# Designing a minibinder against a bacterial haloacid dehalogenase

The target is a bacterial haloacid dehalogenase.

Target sequence: MIIDIPNFKKVEIKNIVFDYNGTIAIDGQLLDEVKIFLERNNFNIYVITADTYGSVKKELEEFQNVEVVILKTNNHTEEKANFVKKLKNTIAIGNGNNDSLMLQVADIGVCVIGEEGASSKSILNSDIIVKNIKDAIKLIENPKRIIATLRY

Starting binder sequence: HHFHFSSRRRRRYEMYERQYDRLFELISALKREIRRLERQAGSGDPEAKQELARLKARLRQYAAQLAILNELIRRARQ

In silico complex, binder last:
């Protein structure tokens, strides 16, 4: 997907990076609107989690285009950012303090405020804020909305 | 024994939601202005750098207010 945003940037998006808890899952359960998106998209999907017990991987194993990225260090903020930076061609989706750098370094950073709120660092460092994950999915599926939000 | 919103509780909930929506739009508009000024600051304009710092401080204030509103909305639903 190529997104040409007048007076901002032109990017090619191949990858979507989601933080798991608080972004696509509530109380350890994947949201239904996310499941629908994961079943019907043409992106490489990466879900970042600290869960080493494999519960997230088991929940997501049914989706062929989804890779679970398990955080290995104590510095989740930098680890998430480094992953997104190396990946390139990425929309990153998150809301917490430890998402702030990955939202900044992504080609497009989307902060989901949601019912639980979002950190002020993630609001500042993102390109776009949305009220919920459903609206984030709508942006991804309708790049004209991304253009309208970010163009000058 | 089903819980129903009282008229007073419903009015409070609706008031908080309107305030949330307004603040969300203010934050969105402020982020757009910050992006514009970041380009000017990148060109070395010192007045743009100073204004950028002021807008970022205001954004942090709005983000804190939004968090308070989220908590008030959450309590109003209970």

Every structure and outcome described here is a computed prediction, and none rests on a binding measurement.

## F24R

Predicted affinity for the F24R variant falls sharply. In the starting binder, F24 projects from helix 1 against target I113, I129, V130 and K131. With arginine, the complex cannot be modelled reliably. The likely difficulty is that a positive charge replaces an aromatic ring on a largely nonpolar patch, close to a target lysine. The starting design remains the current lead.

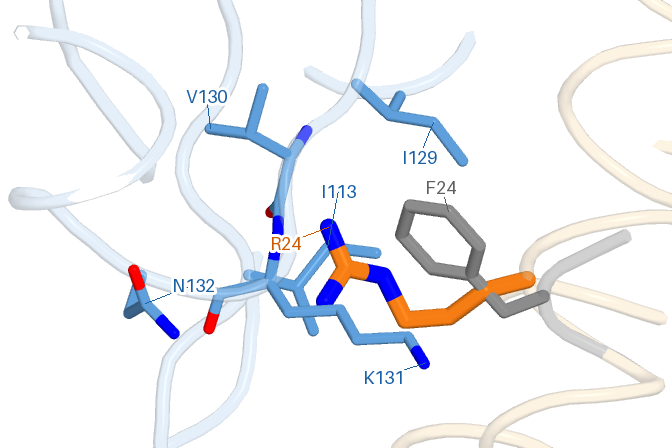
F24R laid onto the earlier design's pose, with the old side chain in gray, the new one in orange and target I113, I129, V130, K131 and N132 in blue. Throughout, dashed lines are the polar contacts of just the one model drawn; only those that persist from model to model count as bonds in the text.

## D21Y

For D21Y, the predicted verdict on binding is unfavorable. Binder D21, on helix 1, forms a salt bridge with target K131. Tyrosine still lies against that lysine but cannot pair with its charge, which probably accounts for the loss. D21 is kept.

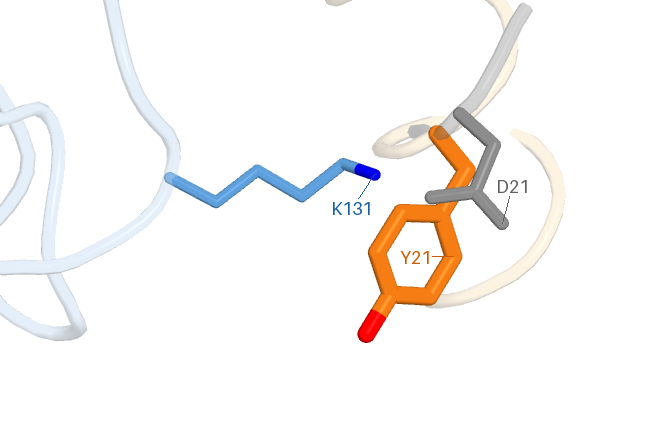
D21Y beside target K131.

## K31L

With K31L, modelled binding goes up. Binder K31, on helix 1, donates hydrogen bonds to the backbone of target I123, L124 and S126 and touches I129. Leucine instead makes a nonpolar contact with L124. Binder R35, a turn along the helix, lets go of the target's D127 backbone and takes over the bonds to L124 and S126. The exchange may spare the cost of burying a lysine while keeping those backbone groups satisfied. This variant becomes the current lead.

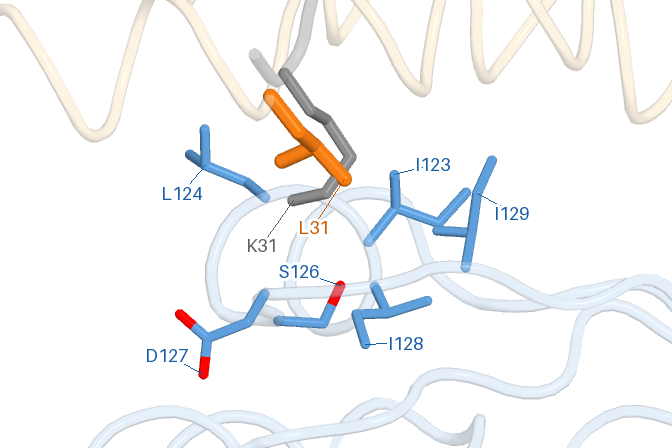
K31L with target I123, L124 and S126 through I129.

## S28Q and R36Y

With S28Q and R36Y, predicted binding comes out stronger than for the current lead. Both lie on helix 1. Binder S28 only rests against target I129, whereas the longer glutamine hydrogen-bonds to the backbone of D127 and I129 and also meets I128 and T149. An amide can both donate and accept hydrogen bonds, which suits the exposed edge of a strand.

Binder Y36 gives up the main-chain hydrogen bond that R36 makes to target Y152, but stays against that residue and reaches N7. The two contributions cannot be separated, and both substitutions are carried forward.

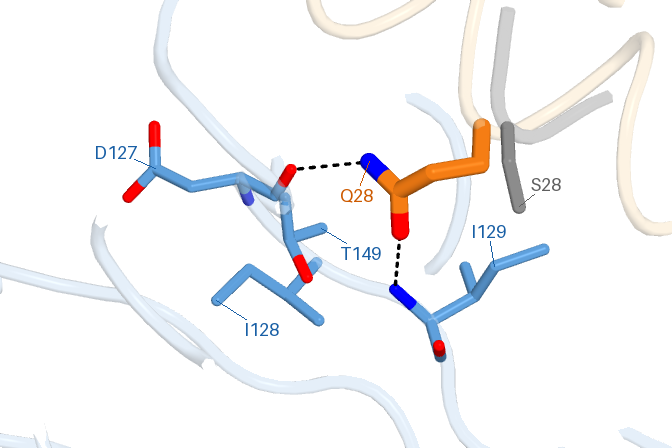
S28Q with target D127, I128, I129 and T149.

## Q28F and R32T

Predicted affinity for the variant carrying Q28F and R32T drops steeply. Binder F28 still touches target I129 and T149, but its ring cannot reproduce the glutamine's backbone bonds. On the next turn, R32 bonds to the backbone of target T149 and lies along L150 and Y152; the short threonine offers only a main-chain bond to Y152. Either loss could matter, and the current lead is unchanged.

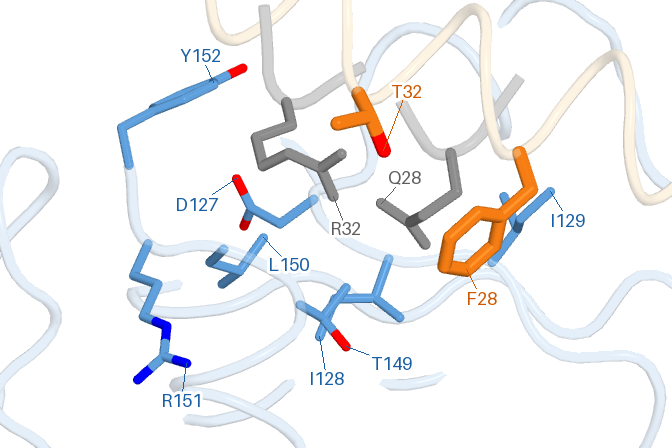
Q28F and R32T with target D127 through I129 and T149 through Y152.

## I27V

For I27V, the computed verdict on binding is neutral. Valine preserves this helix 1 position's contact with target I129, although binder Q28 slips off target I128 and binder L66 off I113. The extra carbon of isoleucine apparently adds little. The current lead keeps I27.

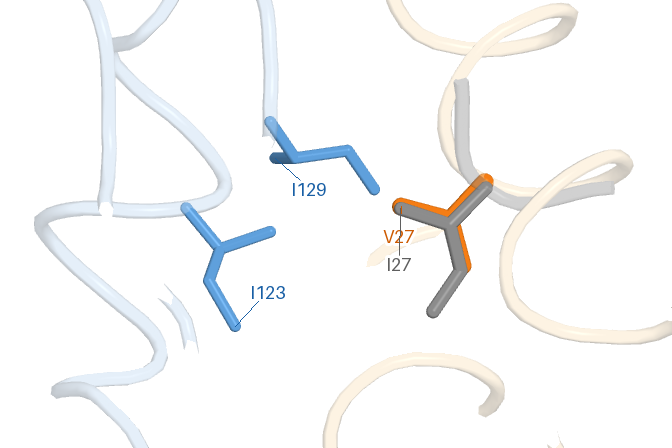
I27V near target I123 and I129.

## R39W and L59I

When R39W and L59I are combined, modelled binding stays put. Binder R39, on helix 1, bonds to the backbone of target F8 and touches F8 and K9. Tryptophan loses the bond but rests against N7 and F8. On helix 2, isoleucine meets target L124 as leucine does. Binder R35 also gains a salt bridge to target D127, so small gains and losses may cancel. Neither substitution is adopted.

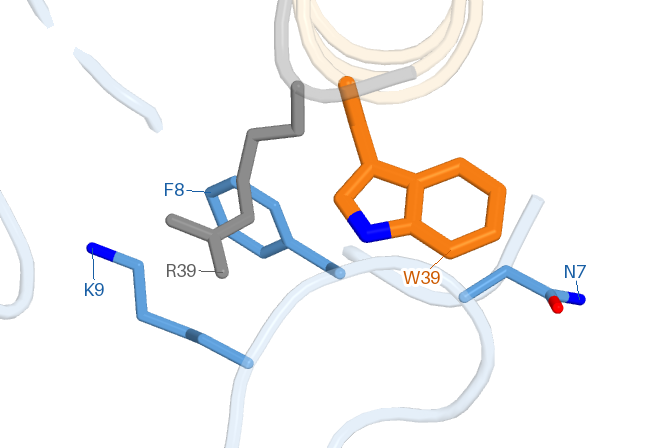
R39W with target N7, F8 and K9.

## L31V

With L31V, predicted binding comes out much weaker than for the current lead. Binder L31 reaches target L124, while the shorter valine only grazes I123. Binder Q28 also loses its bonds to the backbone of target D127 and I129. Nonpolar character alone is evidently insufficient here: valine branches close to the main chain and may seat the helix differently, disturbing its neighbor. L31 stays.

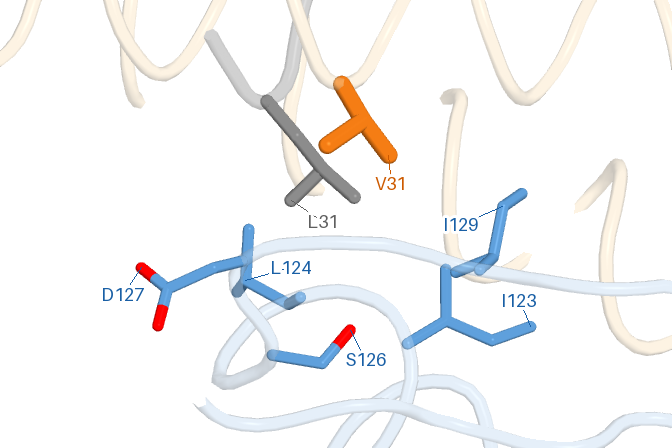
L31V with target I123, L124, S126, D127 and I129.

## Y20F, R35P, L59E and R60E

Predicted affinity for the variant with Y20F, R35P, L59E and R60E goes down. On helix 1, F20 sits more firmly than tyrosine against target I113 and K131. P35 retains contact with target F8 but loses the arginine's bonds to the L124 and S126 backbone, and proline tends to distort a helix. On helix 2, both glutamates place negative charge against nonpolar target L124. Several of these changes could contribute to the decline, and none is kept.

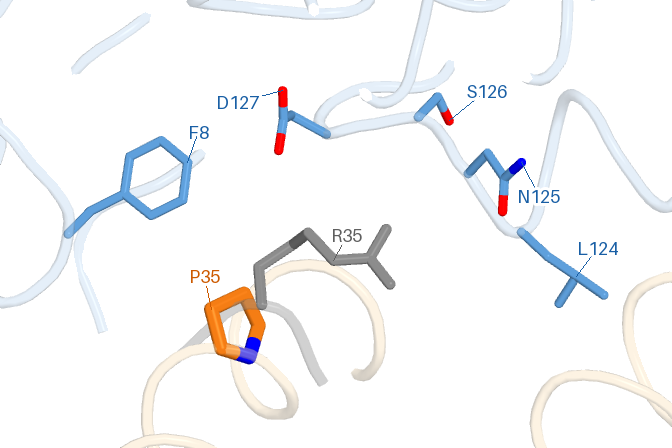
R35P with target F8 and L124 through D127.

## S7G, A57P, A63V and A67L

For S7G, A57P, A63V and A67L together, the predicted verdict on binding is favorable. Binder positions 7 and 57 make no lasting contact with the target before or after. On helix 2, A63 touches target S120 and A67 has no regular partner, whereas V63 and L67 each meet both S120 and I123. Binder R35 also gains a salt bridge to target D127.

Fuller nonpolar coverage of the target helix is a plausible explanation, although no substitution is tested alone. All four enter the current lead.

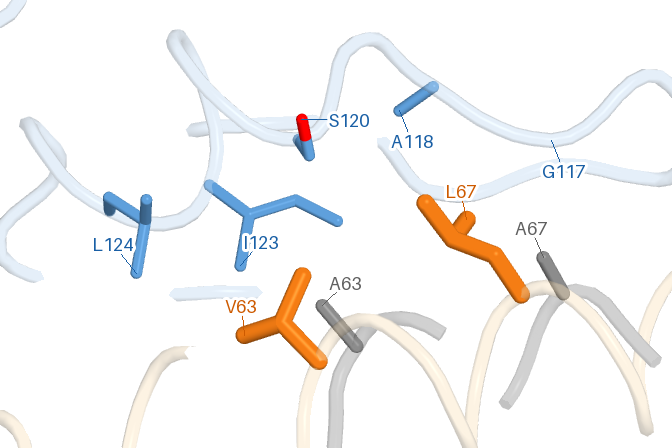
A63V and A67L with target G117, A118, S120, I123 and L124.

## R32Y, R35A, R60Y and L66P

On introducing R32Y, R35A, R60Y and L66P, modelled binding falls a long way. Binder Y32 still lies along target L150, R151 and Y152, but trades the bond to T149 for bonds to R151 and Y152. A35 only brushes target Y152, abandoning the arginine's contact with F8, its backbone bonds to L124 and S126, and its salt bridge to D127.

Binder Y60 keeps the contact with target L124, and P66 meets I113 but puts a proline inside helix 2. The lost R35 network and helix strain are both reasonable suspects. The current lead stands.

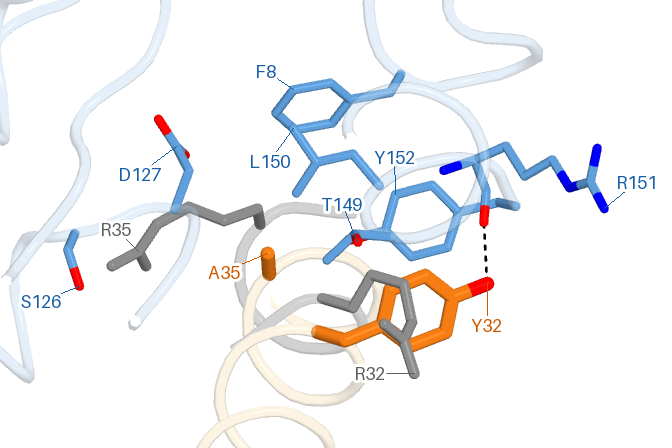
R32Y and R35A with target F8, S126, D127 and T149 through Y152.

## D21E and Y36F

With D21E and Y36F, predicted binding comes out about equal to that of the current lead. Binder E21 preserves the salt bridge to target K131, and F36 preserves the contacts with N7 and Y152. This suggests that the charge at 21 matters more than its reach, and that the hydroxyl at 36 is dispensable. D21 and Y36 are retained.

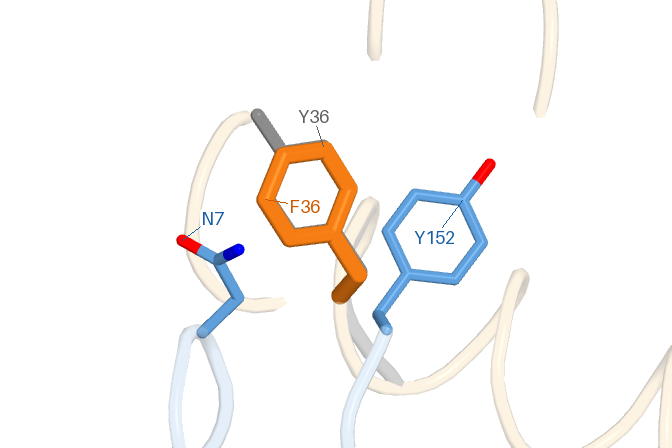
Y36F with target N7 and Y152.

## F24N, E33R, R60K and L67V

Predicted affinity for the variant with F24N, E33R, R60K and L67V is far lower. No dependable binding geometry emerges, so only the former contacts offer clues. Asparagine puts a small polar group where binder F24 covers target I129, V130 and K131. The other substitutions reverse the charge beside target Y152, alter the side chain against L124, and shorten the one against S120 and I123. Losing F24 is a likely but unisolated cause, and the variant is set aside.

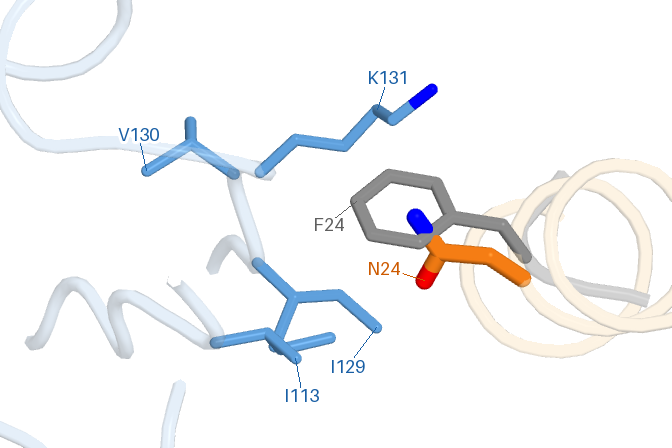
F24N with target I113, I129, V130 and K131.

## L31F, Y36F, L59Q and L66K

For L31F, Y36F, L59Q and L66K, the computed verdict on binding is strongly unfavorable, and the binder's placement is uncertain. Binder L31 lightly touches target I123, L124, S126, D127 and I129, a space that phenylalanine may overfill. Q59 and K66 bring polar groups to positions facing target L124 and I113. Y36F, tolerated alongside D21E, is the least likely cause. The current lead is unchanged.

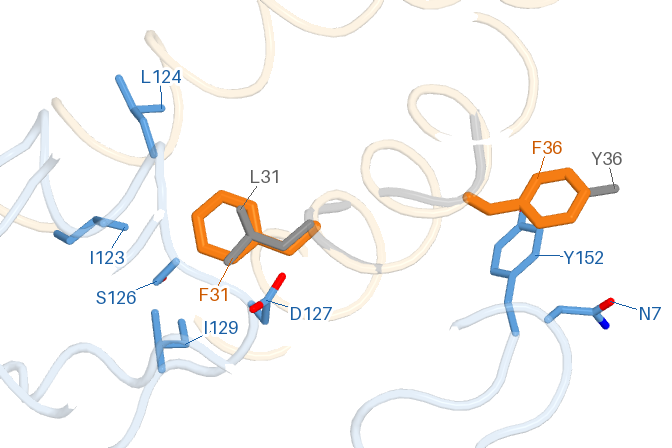
L31F and Y36F laid onto the earlier design's pose, with target N7, I123, L124, S126, D127, I129 and Y152.

## F24L, Q28L, L31V and R39M

With F24L, Q28L, L31V and R39M, modelled binding drops heavily, and again no trustworthy complex results. All four lie on helix 1. They remove the ring against target I129 through K131, the amide bonded to D127 and I129, and the arginine bonded to N7 and F8. L31V is already very costly alone, so the others cannot be judged individually. None is carried forward.

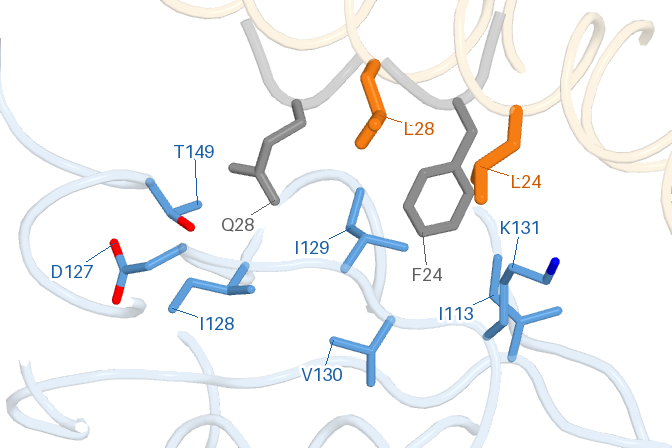
F24L and Q28L with target I113, D127 through K131, and T149.

## F24M, R60H, V63L and R74K

With F24M, R60H, V63L and R74K, predicted binding comes out far weaker than for the current lead. Binder M24 keeps the phenylalanine's partners and adds target I113. On helix 2, H60 leaves target L124 and skims S120, L63 still meets S120 and I123, and K74 gains a backbone bond to E115 and a salt bridge to E116. Binder R35 loses its salt bridge to target D127.

These contacts do not readily explain so large a decline, although flexible methionine may be a poor substitute for a rigid ring. The variant is not adopted.

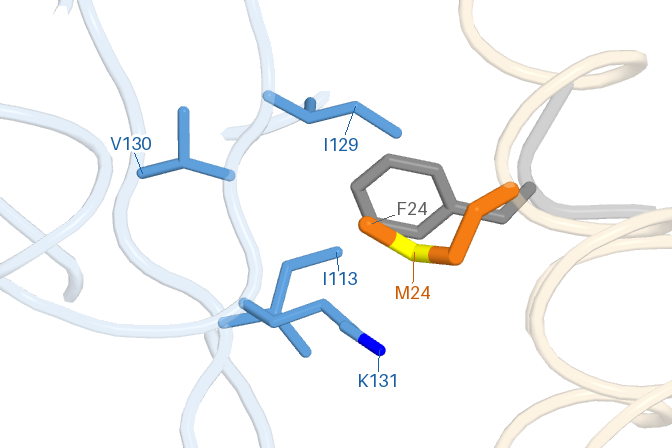
F24M with target I113, I129, V130 and K131.

## What the target asks of a binder

The best design overall carries S7G, S28Q, K31L, R36Y, A57P, A63V and A67L, and is predicted to bind far better than the starting binder.

Final binder sequence: HHFHFSGRRRRRYEMYERQYDRLFELIQALLREIRYLERQAGSGDPEAKQELARLKPRLRQYVAQLLILNELIRRARQ

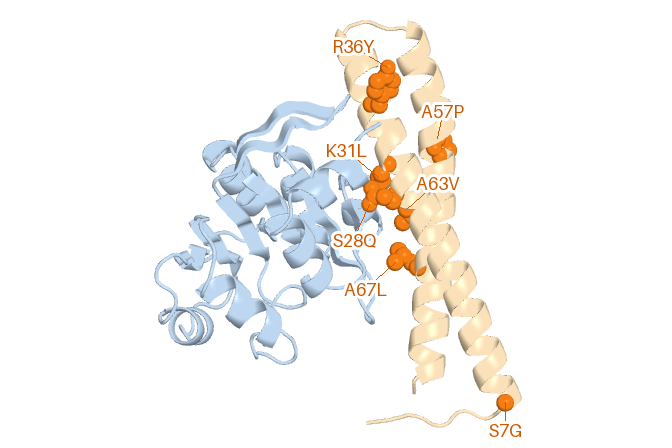
The final complex, with the target in pale blue, the binder in pale orange and side chains that differ from the start as orange spheres.

On binder helix 1, the predictions favor phenylalanine at 24 against target I129 through K131, an acidic residue at 21 paired with K131, and leucine at 31 near L124. Around these they favor polar side chains long enough to reach the target's backbone: Q28 to D127 and I129, R32 to T149, and R35 to L124 and S126. Tyrosine or phenylalanine suits position 36, against target N7 and Y152, while positions 27 and 39 show some latitude.

On helix 2, the predictions favor nonpolar side chains facing the target helix, with leucine or isoleucine at 59 against L124, and V63 and L67 against S120 and I123. The evidence for these comes only from combined substitutions.

The clearest things to avoid, each predicted to weaken binding alone, are arginine at 24, tyrosine in place of the acid at 21, and valine at 31. Combined variants also argue against removing the hydrogen-bonding side chains at 28, 32 and 35, placing polar groups at 59, or putting proline at the contact positions 35 and 66.